Mutating a minibinder against CsgE

The target was the curli production assembly/transport component CsgE from Pseudomonas: MIGQTMTMAGRAFYDSFASAWRDKDEDGTFTVAISERPTARLGSQVFVDYGNRRLFSMFLPPNRTLIPAIGADAAAQVYQAILDYQLAQFFGDPDLGRDEL

The starting minibinder was: SNYPYGLPAFVNYRYKDGTFAAAQAYYEDGNFVLIVVSEKGPYKYVLKGVEVNLSREEIRKIIREVLAEVPPEDPEKLAKEIAKKIVEELKKQ

Co-folded model of the target and the binder:
Amino acid sequence: MIGQTMTMAGRAFYDSFASAWRDKDEDGTFTVAISERPTARLGSQVFVDYGNRRLFSMFLPPNRTLIPAIGADAAAQVYQAILDYQLAQFFGDPDLGRDEL
Amino acid sequence: SNYPYGLPAFVNYRYKDGTFAAAQAYYEDGNFVLIVVSEKGPYKYVLKGVEVNLSREEIRKIIREVLAEVPPEDPEKLAKEIAKKIVEELKKQ
Repeated sequence: MIGQTMTMAGRAFYDSFASAWRDKDEDGTFTVAISERPTARLGSQVFVDYGNRRLFSMFLPPNRTLIPAIGADAAAQVYQAILDYQLAQFFGDPDLGRDEL
Repeated sequence: SNYPYGLPAFVNYRYKDGTFAAAQAYYEDGNFVLIVVSEKGPYKYVLKGVEVNLSREEIRKIIREVLAEVPPEDPEKLAKEIAKKIVEELKKQ
């Protein structure tokens, strides 16, 4: 995992994502990158990328107490999206939207 | 500003051609806020003072249906269609 967070909200997201990610990808098979773009009007935007593929984006909510749950749920969603892409490449299936939240 | 209890509804959607869209819905200061992100950037839509008596799962279902049906290039069009369907669902109650 690679992290480039800049704010307390972004760090909270990264920490919860990383913790949940280690439980999902125990063998370290996949590398994801977390980045943050602070904005004036919408708050901090976080991204999770797998190589050149963006798999998750969200503007973090004002209520920071929810961010650990968001990070954990994002990790589950991204991990499943990677598994789905691996399976789709193997069987030639079309890409589909994924939503676990 | 206050944020309502509960996990916000959010959906991330990747299309067959590789395009990506995301939507999230939450309460802020008594308003229902919808943010949609697509290739043309983010768009924020606010339903001021509207009580959305839908479960998180119902909101996510509406968002997913719109993202699957409406072309993702224009986040404003996506957000307005989501808001329209939410209001329509509220009128059934």

Every structure and outcome described here was computed, and no affinity was measured.

1. The first trial changed the binder from F to N at position 20 and K to Q at position 80, and was predicted to weaken binding. Binder F20 had rested on the target strand from R54 to S57, while K80 had no lasting contact. The variant could not be placed reliably on the target, more likely because it lacked the aromatic ring. The starting design remained the running best.

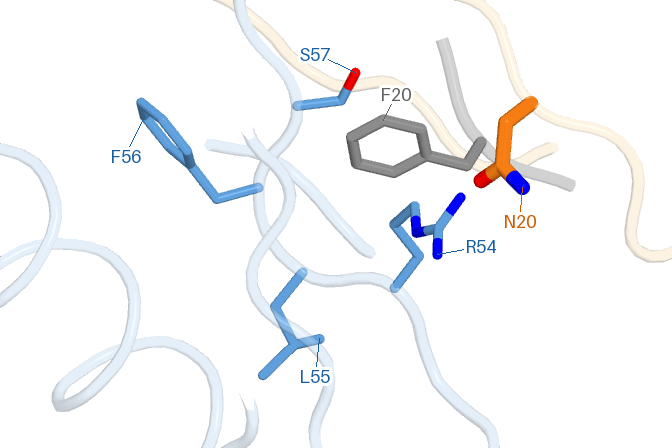
F to N at position 20 beside target R54 to S57, with the old side chain gray, the new one orange and target residues blue. Here and below, any dashes link polar atoms that lie close in one sampled model; some don't hold up in repeat predictions, and the text doesn't count them.

2. Y to E at position 3 with R to V at position 60 came out behind in the prediction. Position 3 had no steady contact either way. Binder R60 had reached from the first helix to touch target L101 and hydrogen-bond to its backbone, contacts that valine was probably too short to keep.

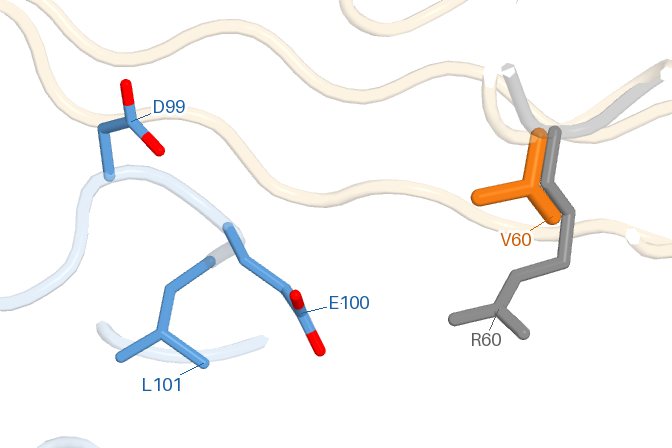
R to V at position 60, with target D99, E100 and L101.

3. Y to K at position 13 with R to T at position 14 was predicted to improve binding. On the binder's first strand, Y13 had only grazed target G97, whereas K13 formed a salt bridge with target D99 and hydrogen-bonded to its backbone. T14 kept the hydrogen bond to the target's R54 backbone while removing a positive charge beside target R53. Either improvement in charge matching may have helped, and both mutations were carried forward.

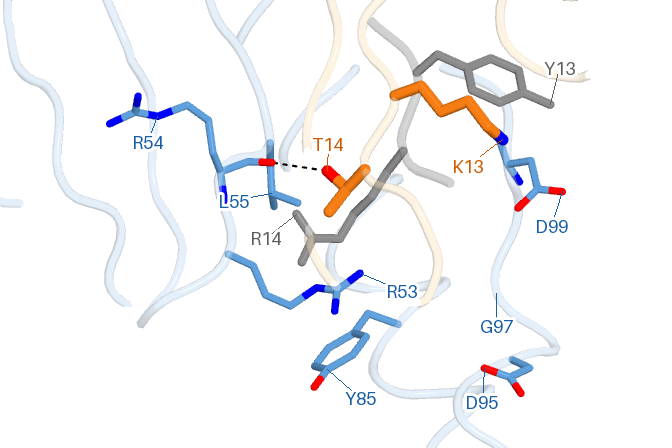
Y to K at position 13 and R to T at position 14, near target R53, R54, G97 and D99.

4. For K to Y at position 13 with R to K at position 56, the predicted effect was negative. Binder position 56 kept its salt bridge to target D73, but Y13 lay against target R98 and gave up lysine's bonds to target D99, which seemed the likelier cost.

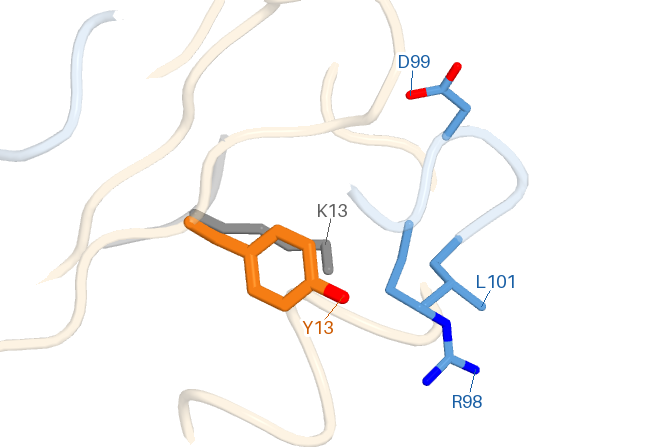
K to Y at position 13, with target R98, D99 and L101.

5. F to M at position 20 was predicted to impair binding severely. Methionine still touched target R54, F56 and S57 but lost L55, and binder K13 lost part of its hold on target D99. A flexible chain seemed a poor substitute for a flat ring against this strand.

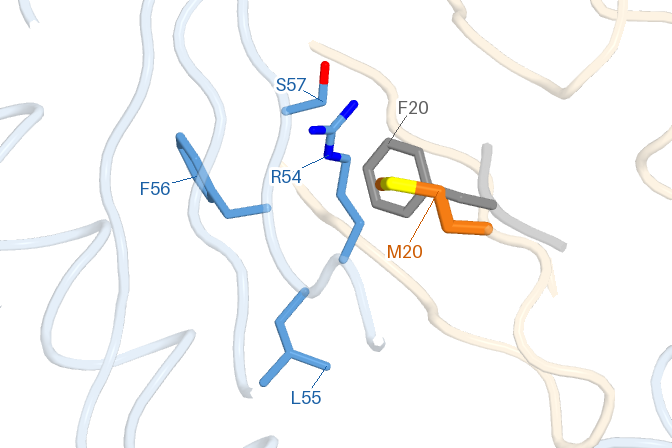
F to M at position 20, beside target R54 to S57.

6. K to M at position 13 with Q to Y at position 24 came out far behind in the prediction. Uncharged M13 lost all contact with target D99. Y24 preserved glutamine's contacts with target M58 and F59, but binder I35 no longer met F59, perhaps because of the added bulk. Either mutation could have been responsible.

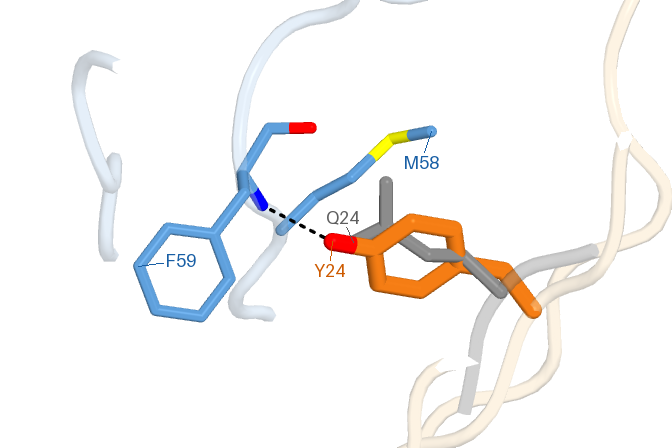
Q to Y at position 24, with target M58 and F59.

7. P to E at position 42 was predicted to strengthen binding. On the binder's fourth strand, glutamate retained proline's contacts with target L42 and F59 and added a salt bridge to target R37. That charge pair apparently outweighed the loss of binder K13's hydrogen bond to the target's D99 backbone, and E42 joined the running best.

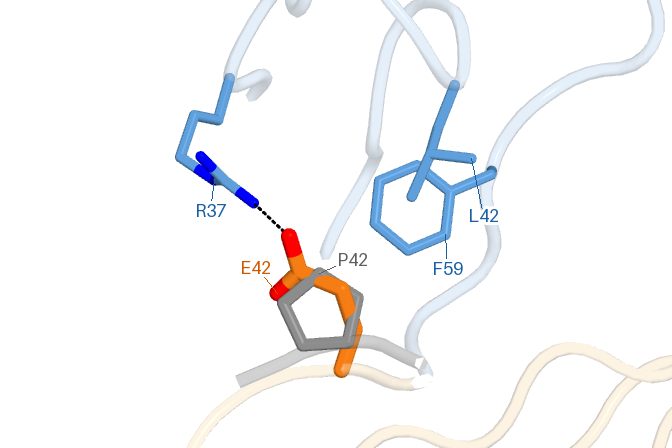
P to E at position 42, with target R37, L42 and F59.

8. R to Y at position 56 was predicted to be harmful. The neutral ring could not replace the salt bridge from the binder's first helix to target D73, and binder L7, F10 and Q24 also shed contacts. New ones with target E100 and L101 apparently did not compensate.

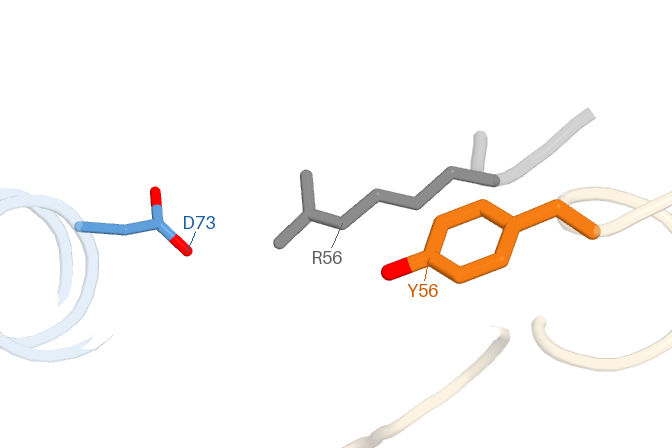
R to Y at position 56, with target D73.

9. With F to Q at position 10 and I to N at position 35, the predicted effect was strongly negative. Binder Q10 still met target F56 and M58 and gained a hydrogen bond to the S57 backbone, but lost I70, D73 and Q77. Binder N35 stayed against target F59. Both mutations put polar amides on hydrophobic surface, a plausible reason for the drop.

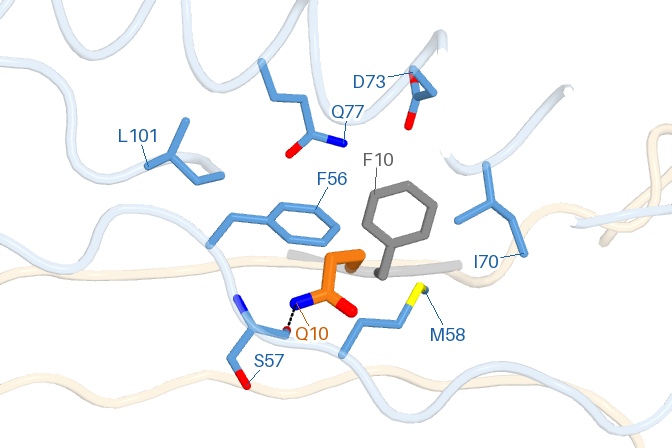
F to Q at position 10, near target F56, S57, M58, I70, D73 and Q77.

10. L to M at position 7 with F to Y at position 20 was predicted to weaken binding. Binder M7 added target D73 to its contacts with A69 and I70, while binder Y20 kept the ring's contacts and hydrogen-bonded to the target's S57 backbone. These gains did not explain the outcome.

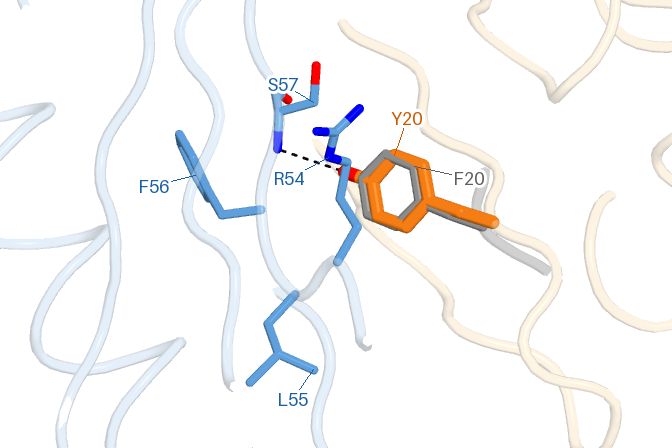
F to Y at position 20, beside target R54 to S57.

11. L to T at position 7 with F to E at position 10 was predicted to be very harmful, and no reliable bound arrangement emerged. Both original side chains had covered target I70. Their replacements offered less hydrophobic surface, and glutamate may also have been repelled by target D73.

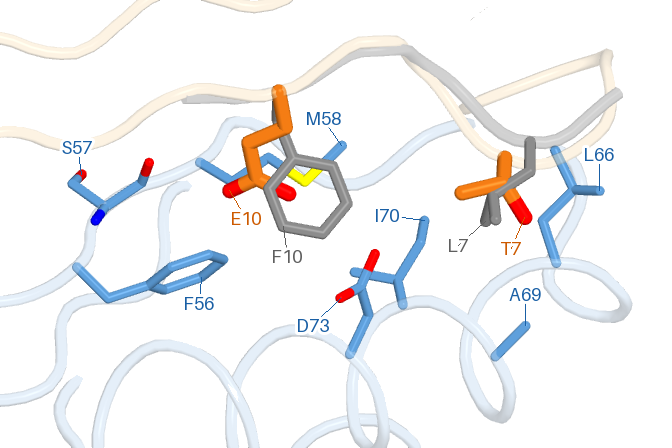
L to T at position 7 and F to E at position 10, overlaid on the earlier pose near target F56, M58, A69, I70 and D73.

12. F to Y at position 10 with Y to Q at position 15 came out ahead in the prediction. Binder Y10 kept a ring on target F56 and M58 and hydrogen-bonded to D73, though it lost I70 and Q77, and binder R56 lost its salt bridge. Where binder Y15 had only brushed target R53, Q15 and neighboring K16 now made backbone hydrogen bonds to it. Either site may have supplied the gain, and both mutations entered the running best.

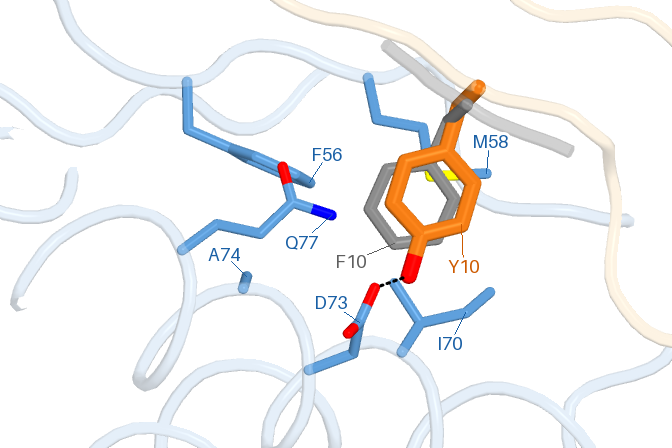
F to Y at position 10, near target F56, M58, I70 and D73.

13. Q to M at position 24 was predicted to impair binding. Methionine lay against target M58 and F59 as glutamine had, but the hydrogen bond to the F59 backbone disappeared. Filling the space was apparently not enough without the amide.

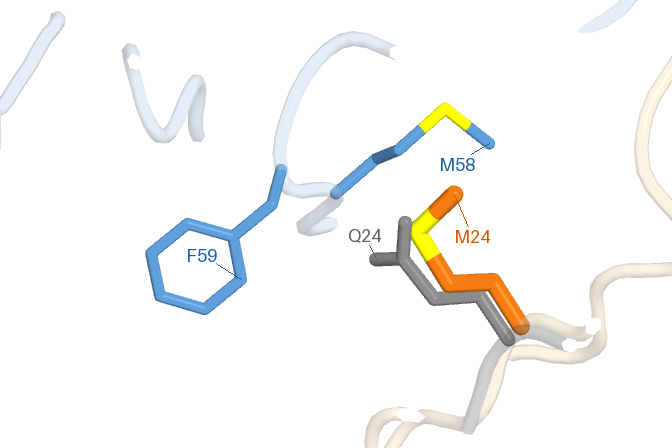
Q to M at position 24, with target M58 and F59.

14. N to Q at position 12 with F to L at position 20 was predicted to weaken binding greatly. The longer Q12 hydrogen-bonded to the target backbone at R54 instead of S57, and binder L20 hardly reached the strand. Binder Y10 and T14 lost their hydrogen bonds to target D73 and R54, respectively, suggesting a wider shift in the fit.

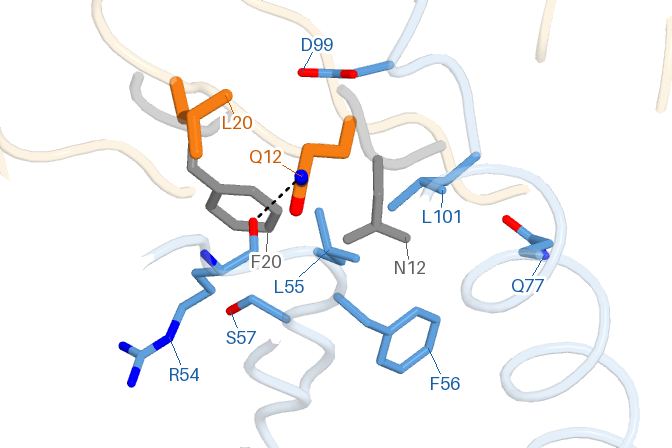
N to Q at position 12 and F to L at position 20, near target R54 to S57 and L101.

15. F to V at position 20 with E to M at position 42 fell far behind in the prediction. The binder's placement became uncertain, so its new contacts were unknown. Losing the ring over the target strand, the charge that paired with target R37, or both could have accounted for this.

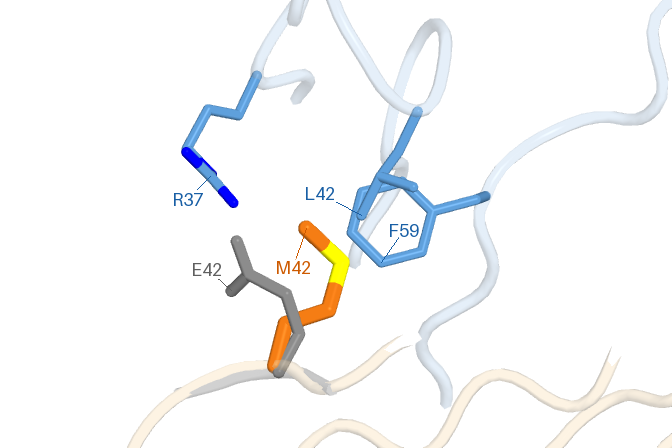
E to M at position 42, overlaid on the earlier pose with target R37, L42 and F59.

16. The predicted effect of D to L at position 17 with Q to E at position 24 was sharply negative, leaving no trustworthy model of the complex. Binder D17, in a loop, had only skimmed target R53. Glutamate lacks glutamine's side-chain hydrogen-bond donor, so it may have lost the bond to the target's F59 backbone while bringing a charge onto hydrophobic surface.

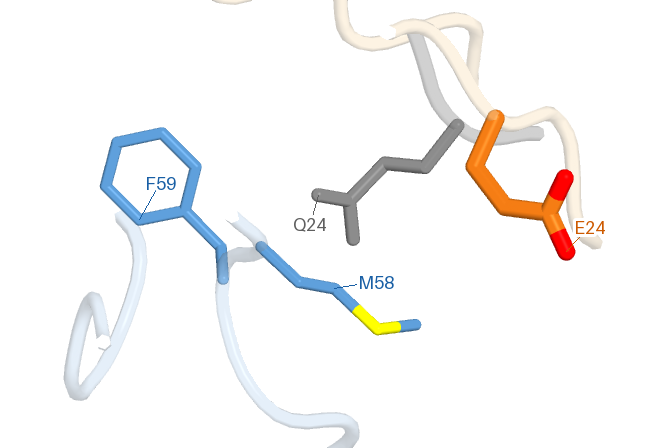
Q to E at position 24, overlaid on the earlier pose with target M58 and F59.

17. Y to M at position 10 was predicted to be harmless, leaving binding about the same. Methionine gave up target F56 and the hydrogen bond to D73 but nestled against M58, I70 and D73. Binder R56 regained its salt bridge and binder N12 hydrogen-bonded to target Q77, perhaps balancing the losses. The running best kept Y10.

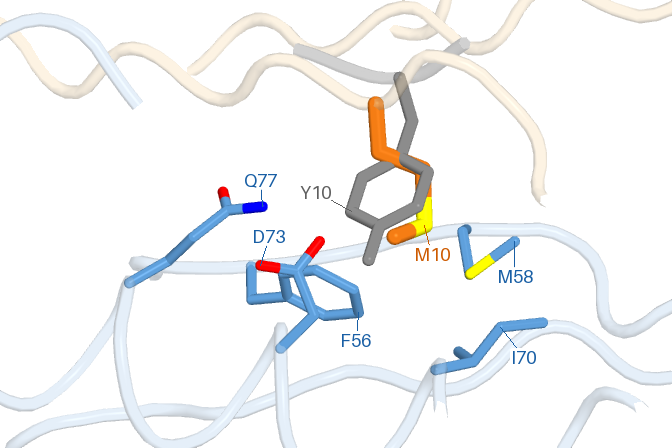
Y to M at position 10, with target F56, M58, I70, D73 and Q77.

18. T to V at position 14 was predicted to impair binding greatly. Valine has much the same shape and still touched target L55, but it lacks the hydroxyl. The hydrogen bond to the target's R54 backbone vanished, as did those from binder Q15 and K16 to target R53, suggesting that threonine had held this whole stretch in place.

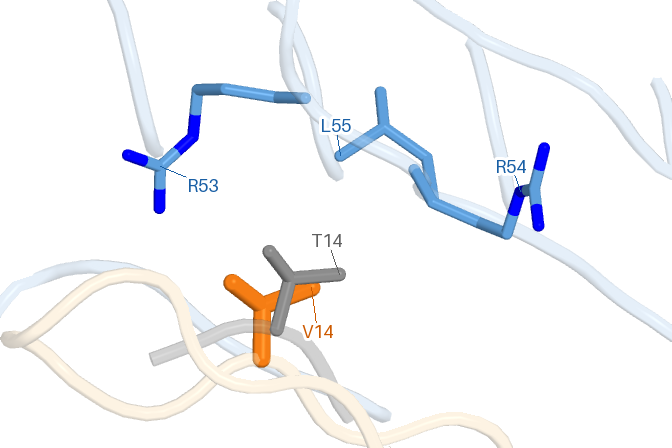
T to V at position 14, with target R53, R54 and L55.

The best design overall came from trial 12. It carried the new residues Y10, K13, T14, Q15 and E42, had a confidently modelled interface, and came out far ahead of the start in the prediction.

Its sequence was: SNYPYGLPAYVNKTQKDGTFAAAQAYYEDGNFVLIVVSEKGEYKYVLKGVEVNLSREEIRKIIREVLAEVPPEDPEKLAKEIAKKIVEELKKQ

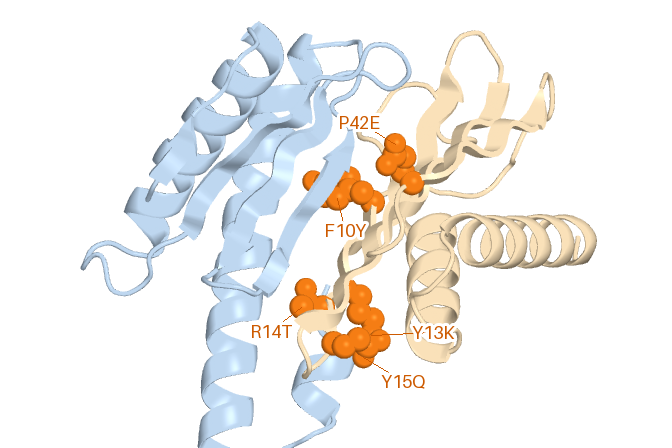
The final complex, with the target pale blue, the binder pale orange and side chains that differ from the start as orange spheres.

The predictions favored a binder that covered the target's strand from R53 to F59 while hydrogen-bonding to its backbone. The cover came from phenylalanine at binder position 20 and a large, mostly hydrophobic side chain at position 10, where tyrosine and methionine did about equally well. Binder P8, I35 and V37 added nonpolar contacts around target M58 and F59. The hydrogen bonds to the backbone came from neutral polar residues, binder N12, T14 and Q24, with single mutations supporting the last two.

Around that core, the predictions favored matched charges, most clearly binder E42 opposite target R37. Binder K13 and Q15 arrived in successful pairs, so their own contributions remained uncertain, and K13 was not among the final design's steady contacts. The changes to avoid, by these predictions, were replacing F20, which lost in every trial that included it, and putting nonpolar look-alikes at positions 14 or 24. Paired mutations also argued against glutamine or glutamate at position 10 and a negative charge at position 24.